The binder covers a surface of the Bacteroidales HigA-family addiction module antidote protein made up of a loop near the N-terminus and neighboring helices, where nonpolar side chains lie among charged ones.

Target sequence: MNELTAYIPTHPGAVIKEELEYRQISQKKFAELVSMPYSMLNEILNGKRPVSAEFALSVEAALGISADLLGRMQTRYNFTLARKDQKTLARLDAIRNICASLL

Starting minibinder, 75 residues: MSELERELEEVMERFIERYGPEAFEDDPEEAFEDLVEIFEAHAEARGKDKDDPEIVELLLRLMRNNPELREFLSR

Predicted starting complex, target first:
């Protein structure tokens, strides 16, 4: 029996990582191809750093995945995590209360 | 069956193995759209048009064929 991982939306780096593995392109070689430090690429592929527009365009050129799709995935990831974060929810409620008192 | 269809079926299987069907309980629309985008990215990597309606049609068929996921399609 495998332990289940708590669901979070898919970070676009995960799909890129799988594609590199499928094509047997090492992360080190890909970092050289896109002129990026290996540690920065590793963080993106492991969901610890966002996919920037410039990097997304490099991925599109290299792997054929459109940059705007990668951007949409990153946006979905960011907002879903933020909407579920309890510190963020409390801060948003405070903002709403202040703005409601100004009307 | 196309090679892309087999690949996408494996993608969904890995998603379910990792998260289980519970991914669809909290926000089924979010999980569905997540899978759509994953399918589109894999299809584009194979040279397919991400806007091809067959991608979403395949996802829906795979969900209908999974008893644990079928109930979420009626939402």
């Amino acid at each position: 029996m495998n332990e289940l991982t708590a669901y979070i939306p898919t970070h676009p780096g995960a799909v890129i990582k799988e594609e590199l593995e499928y094509r047997q392109i090492s992360q080190k070689k890909f970092a050289e191809l896109v002129s990026m430090p290996y540690s920065m690429l590793n963080e993106i592929l492991n969901g610890k750093r966002p996919v920037s527009a410039e990097f997304a365009l490099s991925v599109e050129a290299a792997l054929g995945i459109s940059a705007d799709l990668l951007g949409r995935m990153q946006t979905r990831y960011n907002f879903t995590l933020a909407r579920k974060d309890q510190k963020t929810l409390a801060r948003l409620d405070a903002i709403r209360n202040i703005c409601a008192s100004l009307l | 069956m196309s090679e892309l269809e087999r690949e996408l079926e494996e993608v969904m299987e890995r998603f379910i193995e990792r998260y289980g069907p519970e991914a669809f309980e909290d926000d089924p629309e979010e999980a569905f759209e997540d899978l759509v985008e994953i399918f589109e990215a894999h299809a584009e990597a194979r040279g397919k048009d991400k806007d091809d309606p067959e991608i979403v049609e395949l996802l829906l068929r795979l969900m209908r064929n999974n008893p644990e996921l079928r109930e979420f399609l009626s939402r």

All structures and outcomes here are computed predictions, and none comes from an experiment. Each variant is made from the parent sequence, meaning the best design so far.

## Variant 1

Binder Ile16 has no steady target contact, while Glu33 in helix 3 rests against target Arg76. Is the I16A/E33I variant predicted to bind more tightly or more loosely than the parent sequence?

Neither, so the parent stays. In a different pose, Ile33 meets target Leu69, Arg72 and Met73, apparently an even trade.

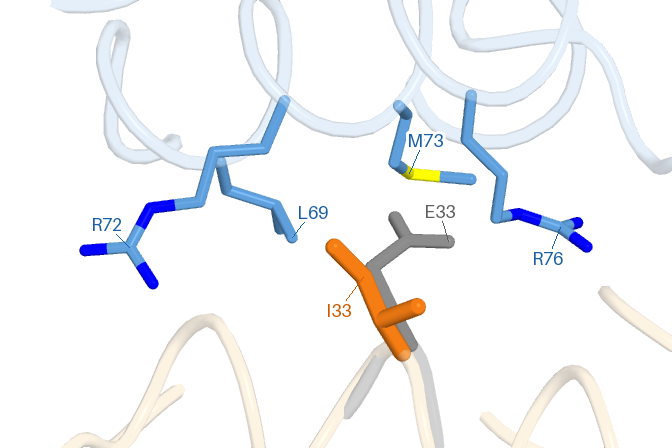
E33I near target Leu69, Arg72, Met73 and Arg76, with the old binder laid onto the new pose (old side chain gray, new orange, target blue). Throughout, dashed lines are the polar contacts of just the one model drawn; the text goes by what most predictions agree on, which may be fewer bonds.

## Variant 2

Binder Ala23 in helix 2 touches target Tyr7, and Glu44 in helix 3 hydrogen-bonds to target Ser66. What do A23M and E44K do to predicted binding?

They impair it. Both new side chains only graze the target, and the pose shifts. Losing the Ser66 bonds may contribute.

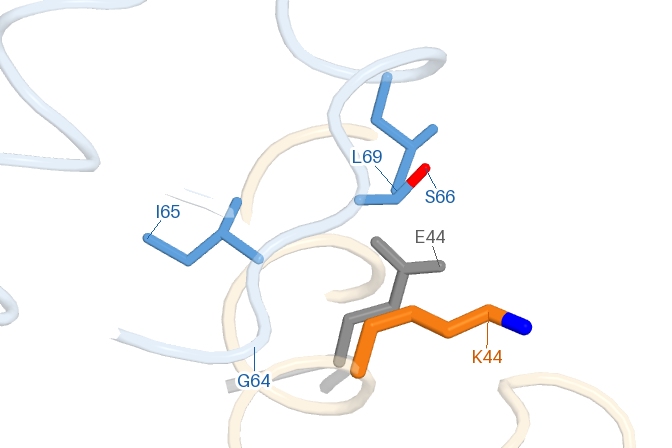
E44K beside target Ser66 and Leu69.

## Variant 3

I16V, E33P and E44L replace the binder's noncontacting Ile16 and its partners for target Arg76 and Ser66. Would modelled binding be weaker or stronger?

Weaker, most likely. Pro33 and Leu44 keep those neighbors, but leucine loses the hydrogen bonds, and proline may strain helix 3.

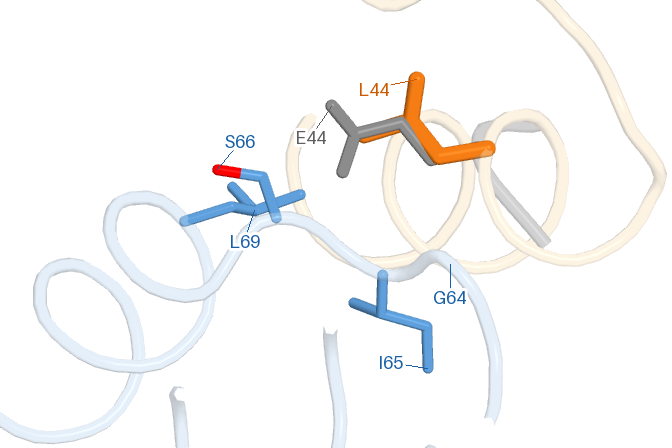
E44L beside target Ile65 and Ser66.

## Variant 4

Binder Tyr19 in helix 1 lies along target Thr5 to Tyr7. In helix 3, Glu37 touches target Leu69 and Met73 and pairs with Arg76, while binder His42 hydrogen-bonds to target Glu18. Which is predicted to bind more tightly, Y19V/E37D/H42L or the parent?

The variant, which becomes the parent sequence. Val19 retains only target Tyr7. Asp37 adds a salt bridge to target Arg72, and Leu42 and binder Phe15 settle against target Val15. Extra charge pairing and nonpolar burial plausibly help, though no mutation is tested alone.

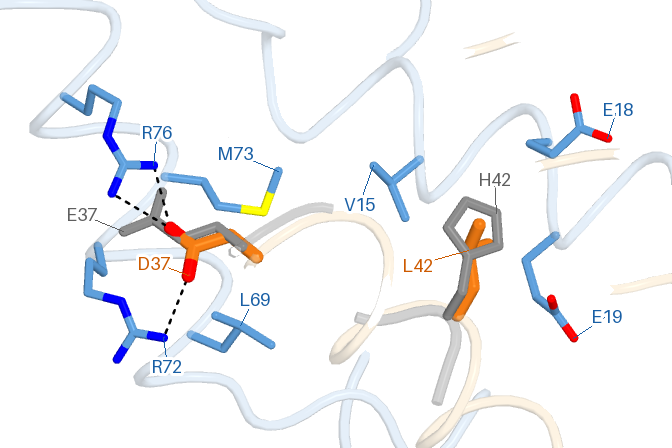
E37D and H42L with target Val15, Glu18, Arg72 and Arg76.

## Variant 5

Binder Val19 touches target Tyr7, and Ile38 in helix 3 sits against target Thr10 and Val15. Is V19I/I38V a tighter or a looser binder in the model?

Tighter, and both mutations carry forward. Ile19 just brushes target Thr10, and Val38 keeps both neighbors. Binder Asp26 trades its hydrogen bond to target Tyr7 for one to Ala6, and binder Asp27 bonds to target Thr5. The pair of mutations may seat the binder better against this loop.

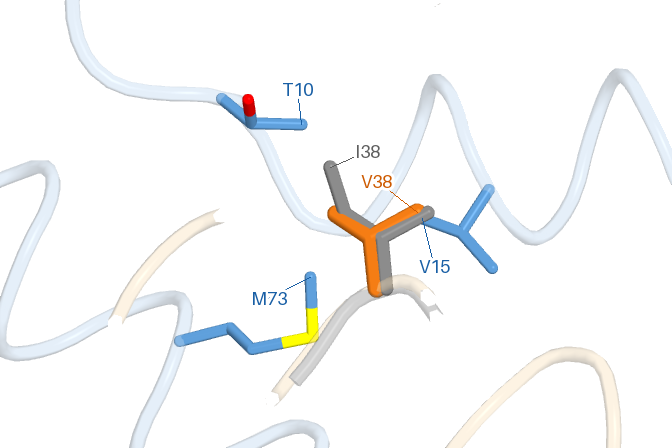
I38V with target Thr10, Val15 and Met73.

## Variant 6

Binder Val11 in helix 1 leans on target Glu18, and Glu44 bonds to the backbone of target Ser66. How do V11F and E44H affect computed binding?

They impair it greatly. His44 keeps the bond and adds packing, but Phe11 hardly reaches Glu18, and binder Phe15 loses target Thr10, Ala14 and Val15. The added bulk may displace helix 1.

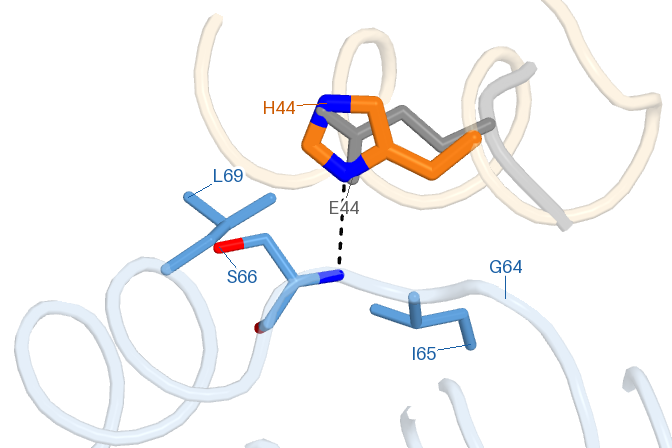
E44H with target Ile65, Ser66 and Leu69.

## Variant 7

Binder Phe15 covers target Thr10, Ala14, Val15 and Glu18, while Asp34 in helix 3 hydrogen-bonds to target Tyr7 and Thr10. Between F15Y/D34E and the parent, which has the higher predicted affinity?

The parent, by far. Glu34 keeps the bonds, but Tyr15 touches only Thr10, and bonds to target Thr5 and Ala6 disappear. The added hydroxyl may suit the nonpolar patch poorly, or the longer acid may shift the fit.

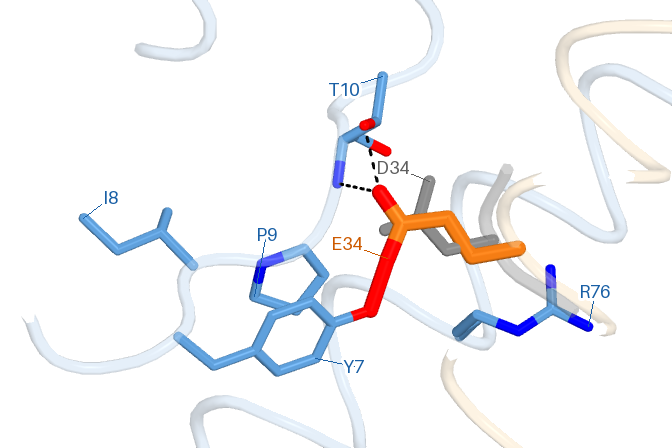
D34E with target Tyr7, Pro9 and Thr10.

## Variant 8

In binder helix 3, Glu30 touches target Tyr7 and Ala41 touches target Leu69. Would E30Q/A41G be expected to bind more weakly or more strongly?

Probably more weakly. Gln30 adds a backbone hydrogen bond to Tyr7, but Gly41 makes only glancing contacts. Glycine removes a packing methyl group and may loosen the helix.

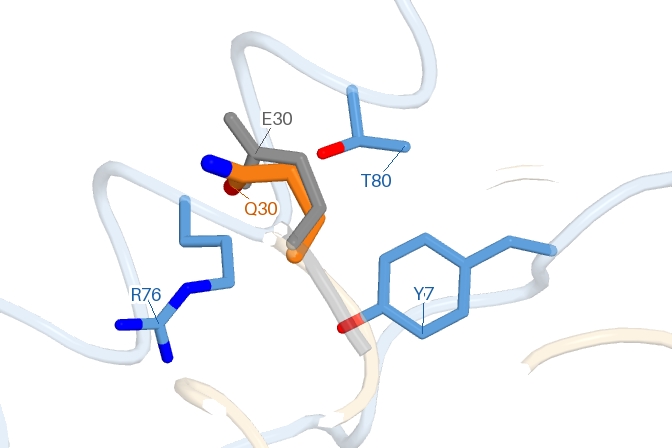
E30Q with target Tyr7, Arg76 and Thr80.

## Variant 9

Binder Asp34 bonds to target Tyr7 and Thr10, and Ala45 in helix 3 contacts target Glu19, Arg23 and Ile65. Is D34K/A45G predicted to bind more tightly or more loosely?

Far more loosely, with no reliable pose to inspect. Lysine cannot accept hydrogen bonds as aspartate does, and glycine may again destabilize the helix.

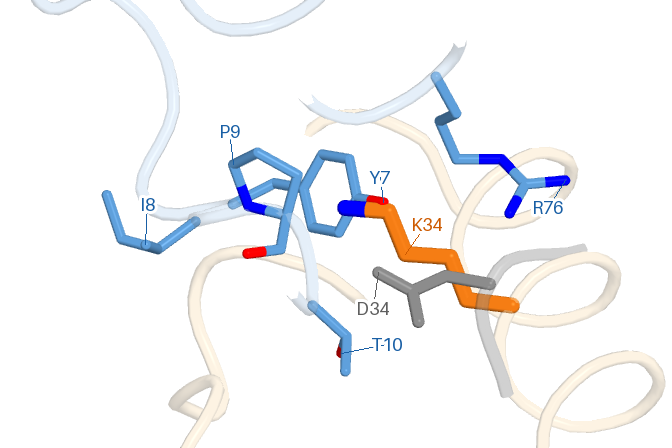
D34K laid onto the parent's pose, near target Tyr7 and Thr10.

## Variant 10

Binder Val38 contacts target Thr10 and Val15, Glu40 contacts target Leu69 and Arg72, and Asp49 in a binder loop has no steady partner. What is the predicted effect of V38E, E40M and D49P?

Binding suffers badly, and the binder cannot be placed with confidence. A charge against nonpolar Val15 and the loss of a salt bridge to Arg72 are both plausible causes.

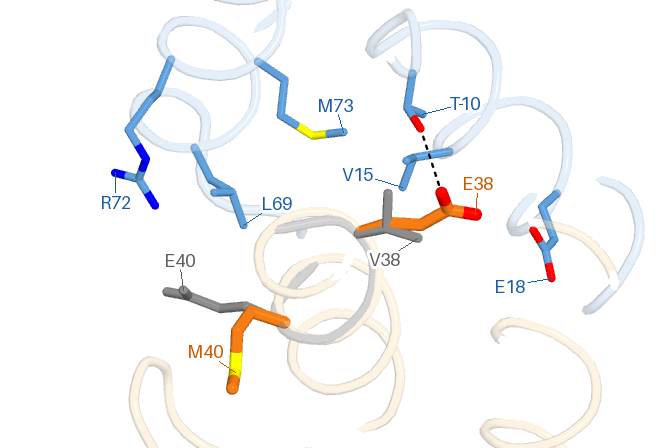
V38E and E40M with target Thr10, Val15, Leu69 and Arg72.

## Variant 11

Binder Ile19 skims target Thr10, and Asp37 pairs with target Arg72 and Arg76. I19Y and D37E restore the starting residues. Which binds more tightly in the model, variant or parent?

The parent, by a wide margin. Tyr19 touches target Tyr7 and bonds to Thr10, but Glu37 loses Arg72, and the bonds to target Thr5 and Ala6 go. The shorter acid may fit the two arginines better.

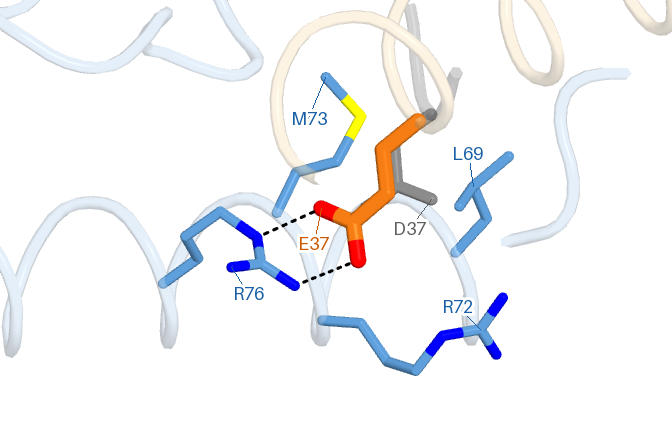
D37E with target Leu69, Arg72, Met73 and Arg76.

## Variant 12

In binder helix 2, Glu22 grazes target Ala6 and Ala23 touches target Tyr7, while Glu44 in helix 3 bonds to target Ser66. Would E22A/A23R/E44S weaken or strengthen predicted binding?

Most likely weaken it sharply. Ala22 loses contact, Ser44 keeps the bond, and binder Arg23 reaches the backbone of target Ile8. Bonds to target Thr5 and Ala6 vanish, perhaps because arginine crowds the loop.

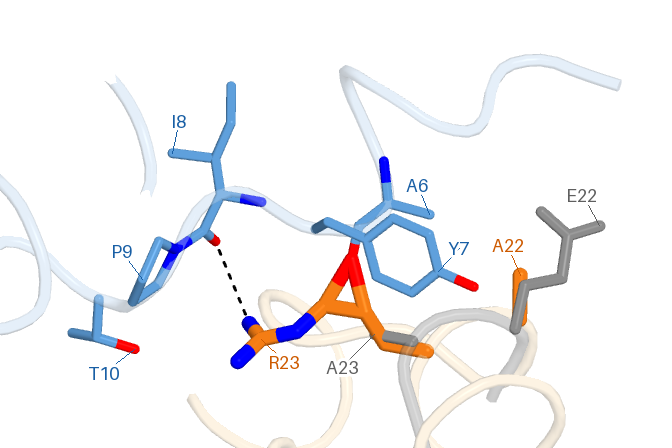
A23R and E22A with target Ala6, Tyr7 and Ile8.

## Variant 13

Binder Val11 and Glu30 rest on target Glu18 and Tyr7, respectively. Is V11P/E30N computed to be a tighter or a looser binder?

Looser. Both contacts persist and Asn30 adds a backbone bond, but binder Glu7 and Asp26 lose contacts. Proline may distort helix 1.

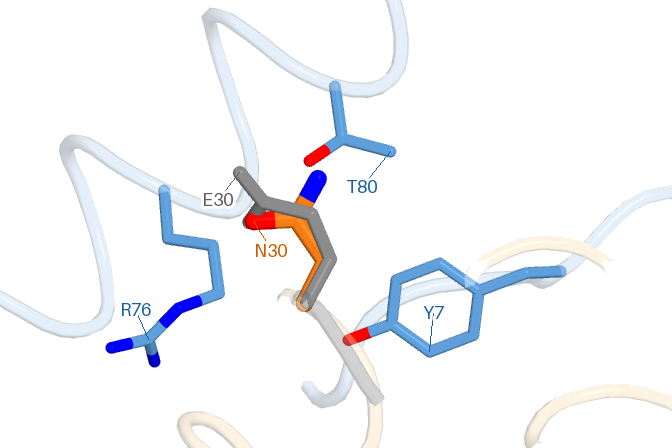
E30N with target Tyr7, Arg76 and Thr80.

## Variant 14

In binder helix 1, Glu7 hydrogen-bonds to target Tyr22 and Arg18 pairs with target Glu18. Binder Glu44 bonds to target Ser66. What do E7T, R18G and E44Q do to modelled binding?

They impair it. Gln44 keeps its bond, Thr7 merely touches Tyr22, and Gly18 has no steady contact. The missing hydrogen bond and salt bridge could explain the decline.

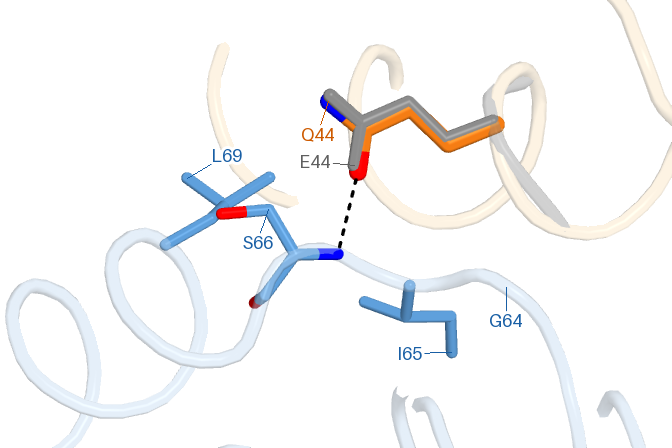
E44Q beside target Ser66 and Leu69.

## Variant 15

Binder Asp37 pairs with target Arg72 and Arg76, binder Glu40 with target Arg72, and binder Arg46 with target Glu19. Which is expected to bind more tightly, D37R/E40V/R46D or the parent?

The parent, by a long way, and the variant has no dependable pose. Two charge reversals and a lost acid probably replace attraction with repulsion.

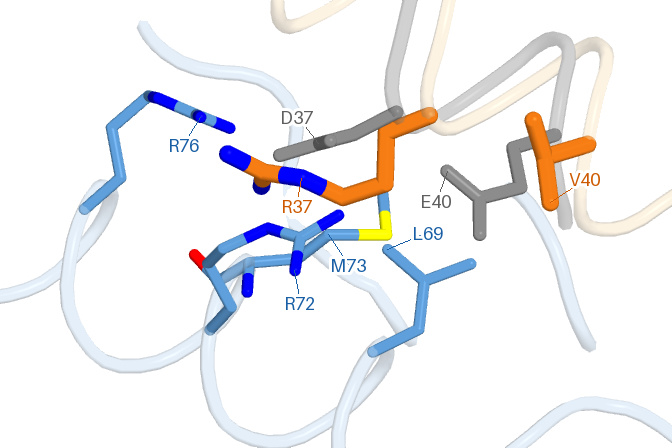
D37R and E40V laid onto the parent's pose, near target Arg72 and Arg76.

## Variant 16

Binder Ile19 lightly touches target Thr10, and Ala23 sits against target Tyr7. Would I19V/A23G be predicted to bind more weakly or more strongly?

Probably neither, and the parent stays. Val19 regains Tyr7 while Gly23 nearly lets go of it, so the changes may offset each other.

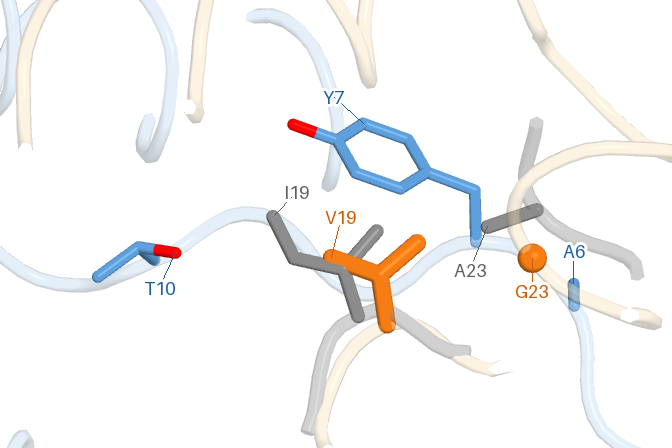
A23G and I19V with target Ala6, Tyr7 and Thr10.

## What this target wants

The best design is variant 5, predicted to bind far better than the start, with a confidently modelled interface. Its net mutations are Y19I, E37D, I38V and H42L.

Final sequence: MSELERELEEVMERFIERIGPEAFEDDPEEAFEDLVDVFEALAEARGKDKDDPEIVELLLRLMRNNPELREFLSR

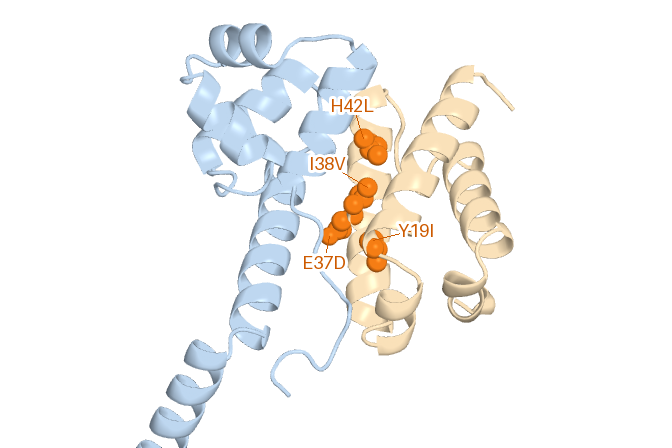
The final complex, with the target pale blue, the binder pale orange and side chains that differ from the start as orange spheres.

The predictions favor an interface built around binder helix 3. Short acids suit position 34, bonding to target Tyr7 and Thr10, and position 37, bridging target Arg72 and Arg76. Binder Glu40 and Arg46 supply further complementary charges. Nonpolar Phe15, Val38 and Leu42 on the binder cover target Val15, with small alanines packing at 41 and 45. At the edges, binder Asp26 and Asp27 hold the target's N-terminal loop, and binder Arg14 and Arg18 pair with target Glu18.

The predictions disfavor reversed charges, a charge at binder position 38, bulky residues at 11 or 23, and proline or glycine within helices 1 and 3. Every variant replacing binder Glu44 also fares worse, even when its backbone bond to target Ser66 survives. Because mutations always come in groups, each preference for a single position remains an inference.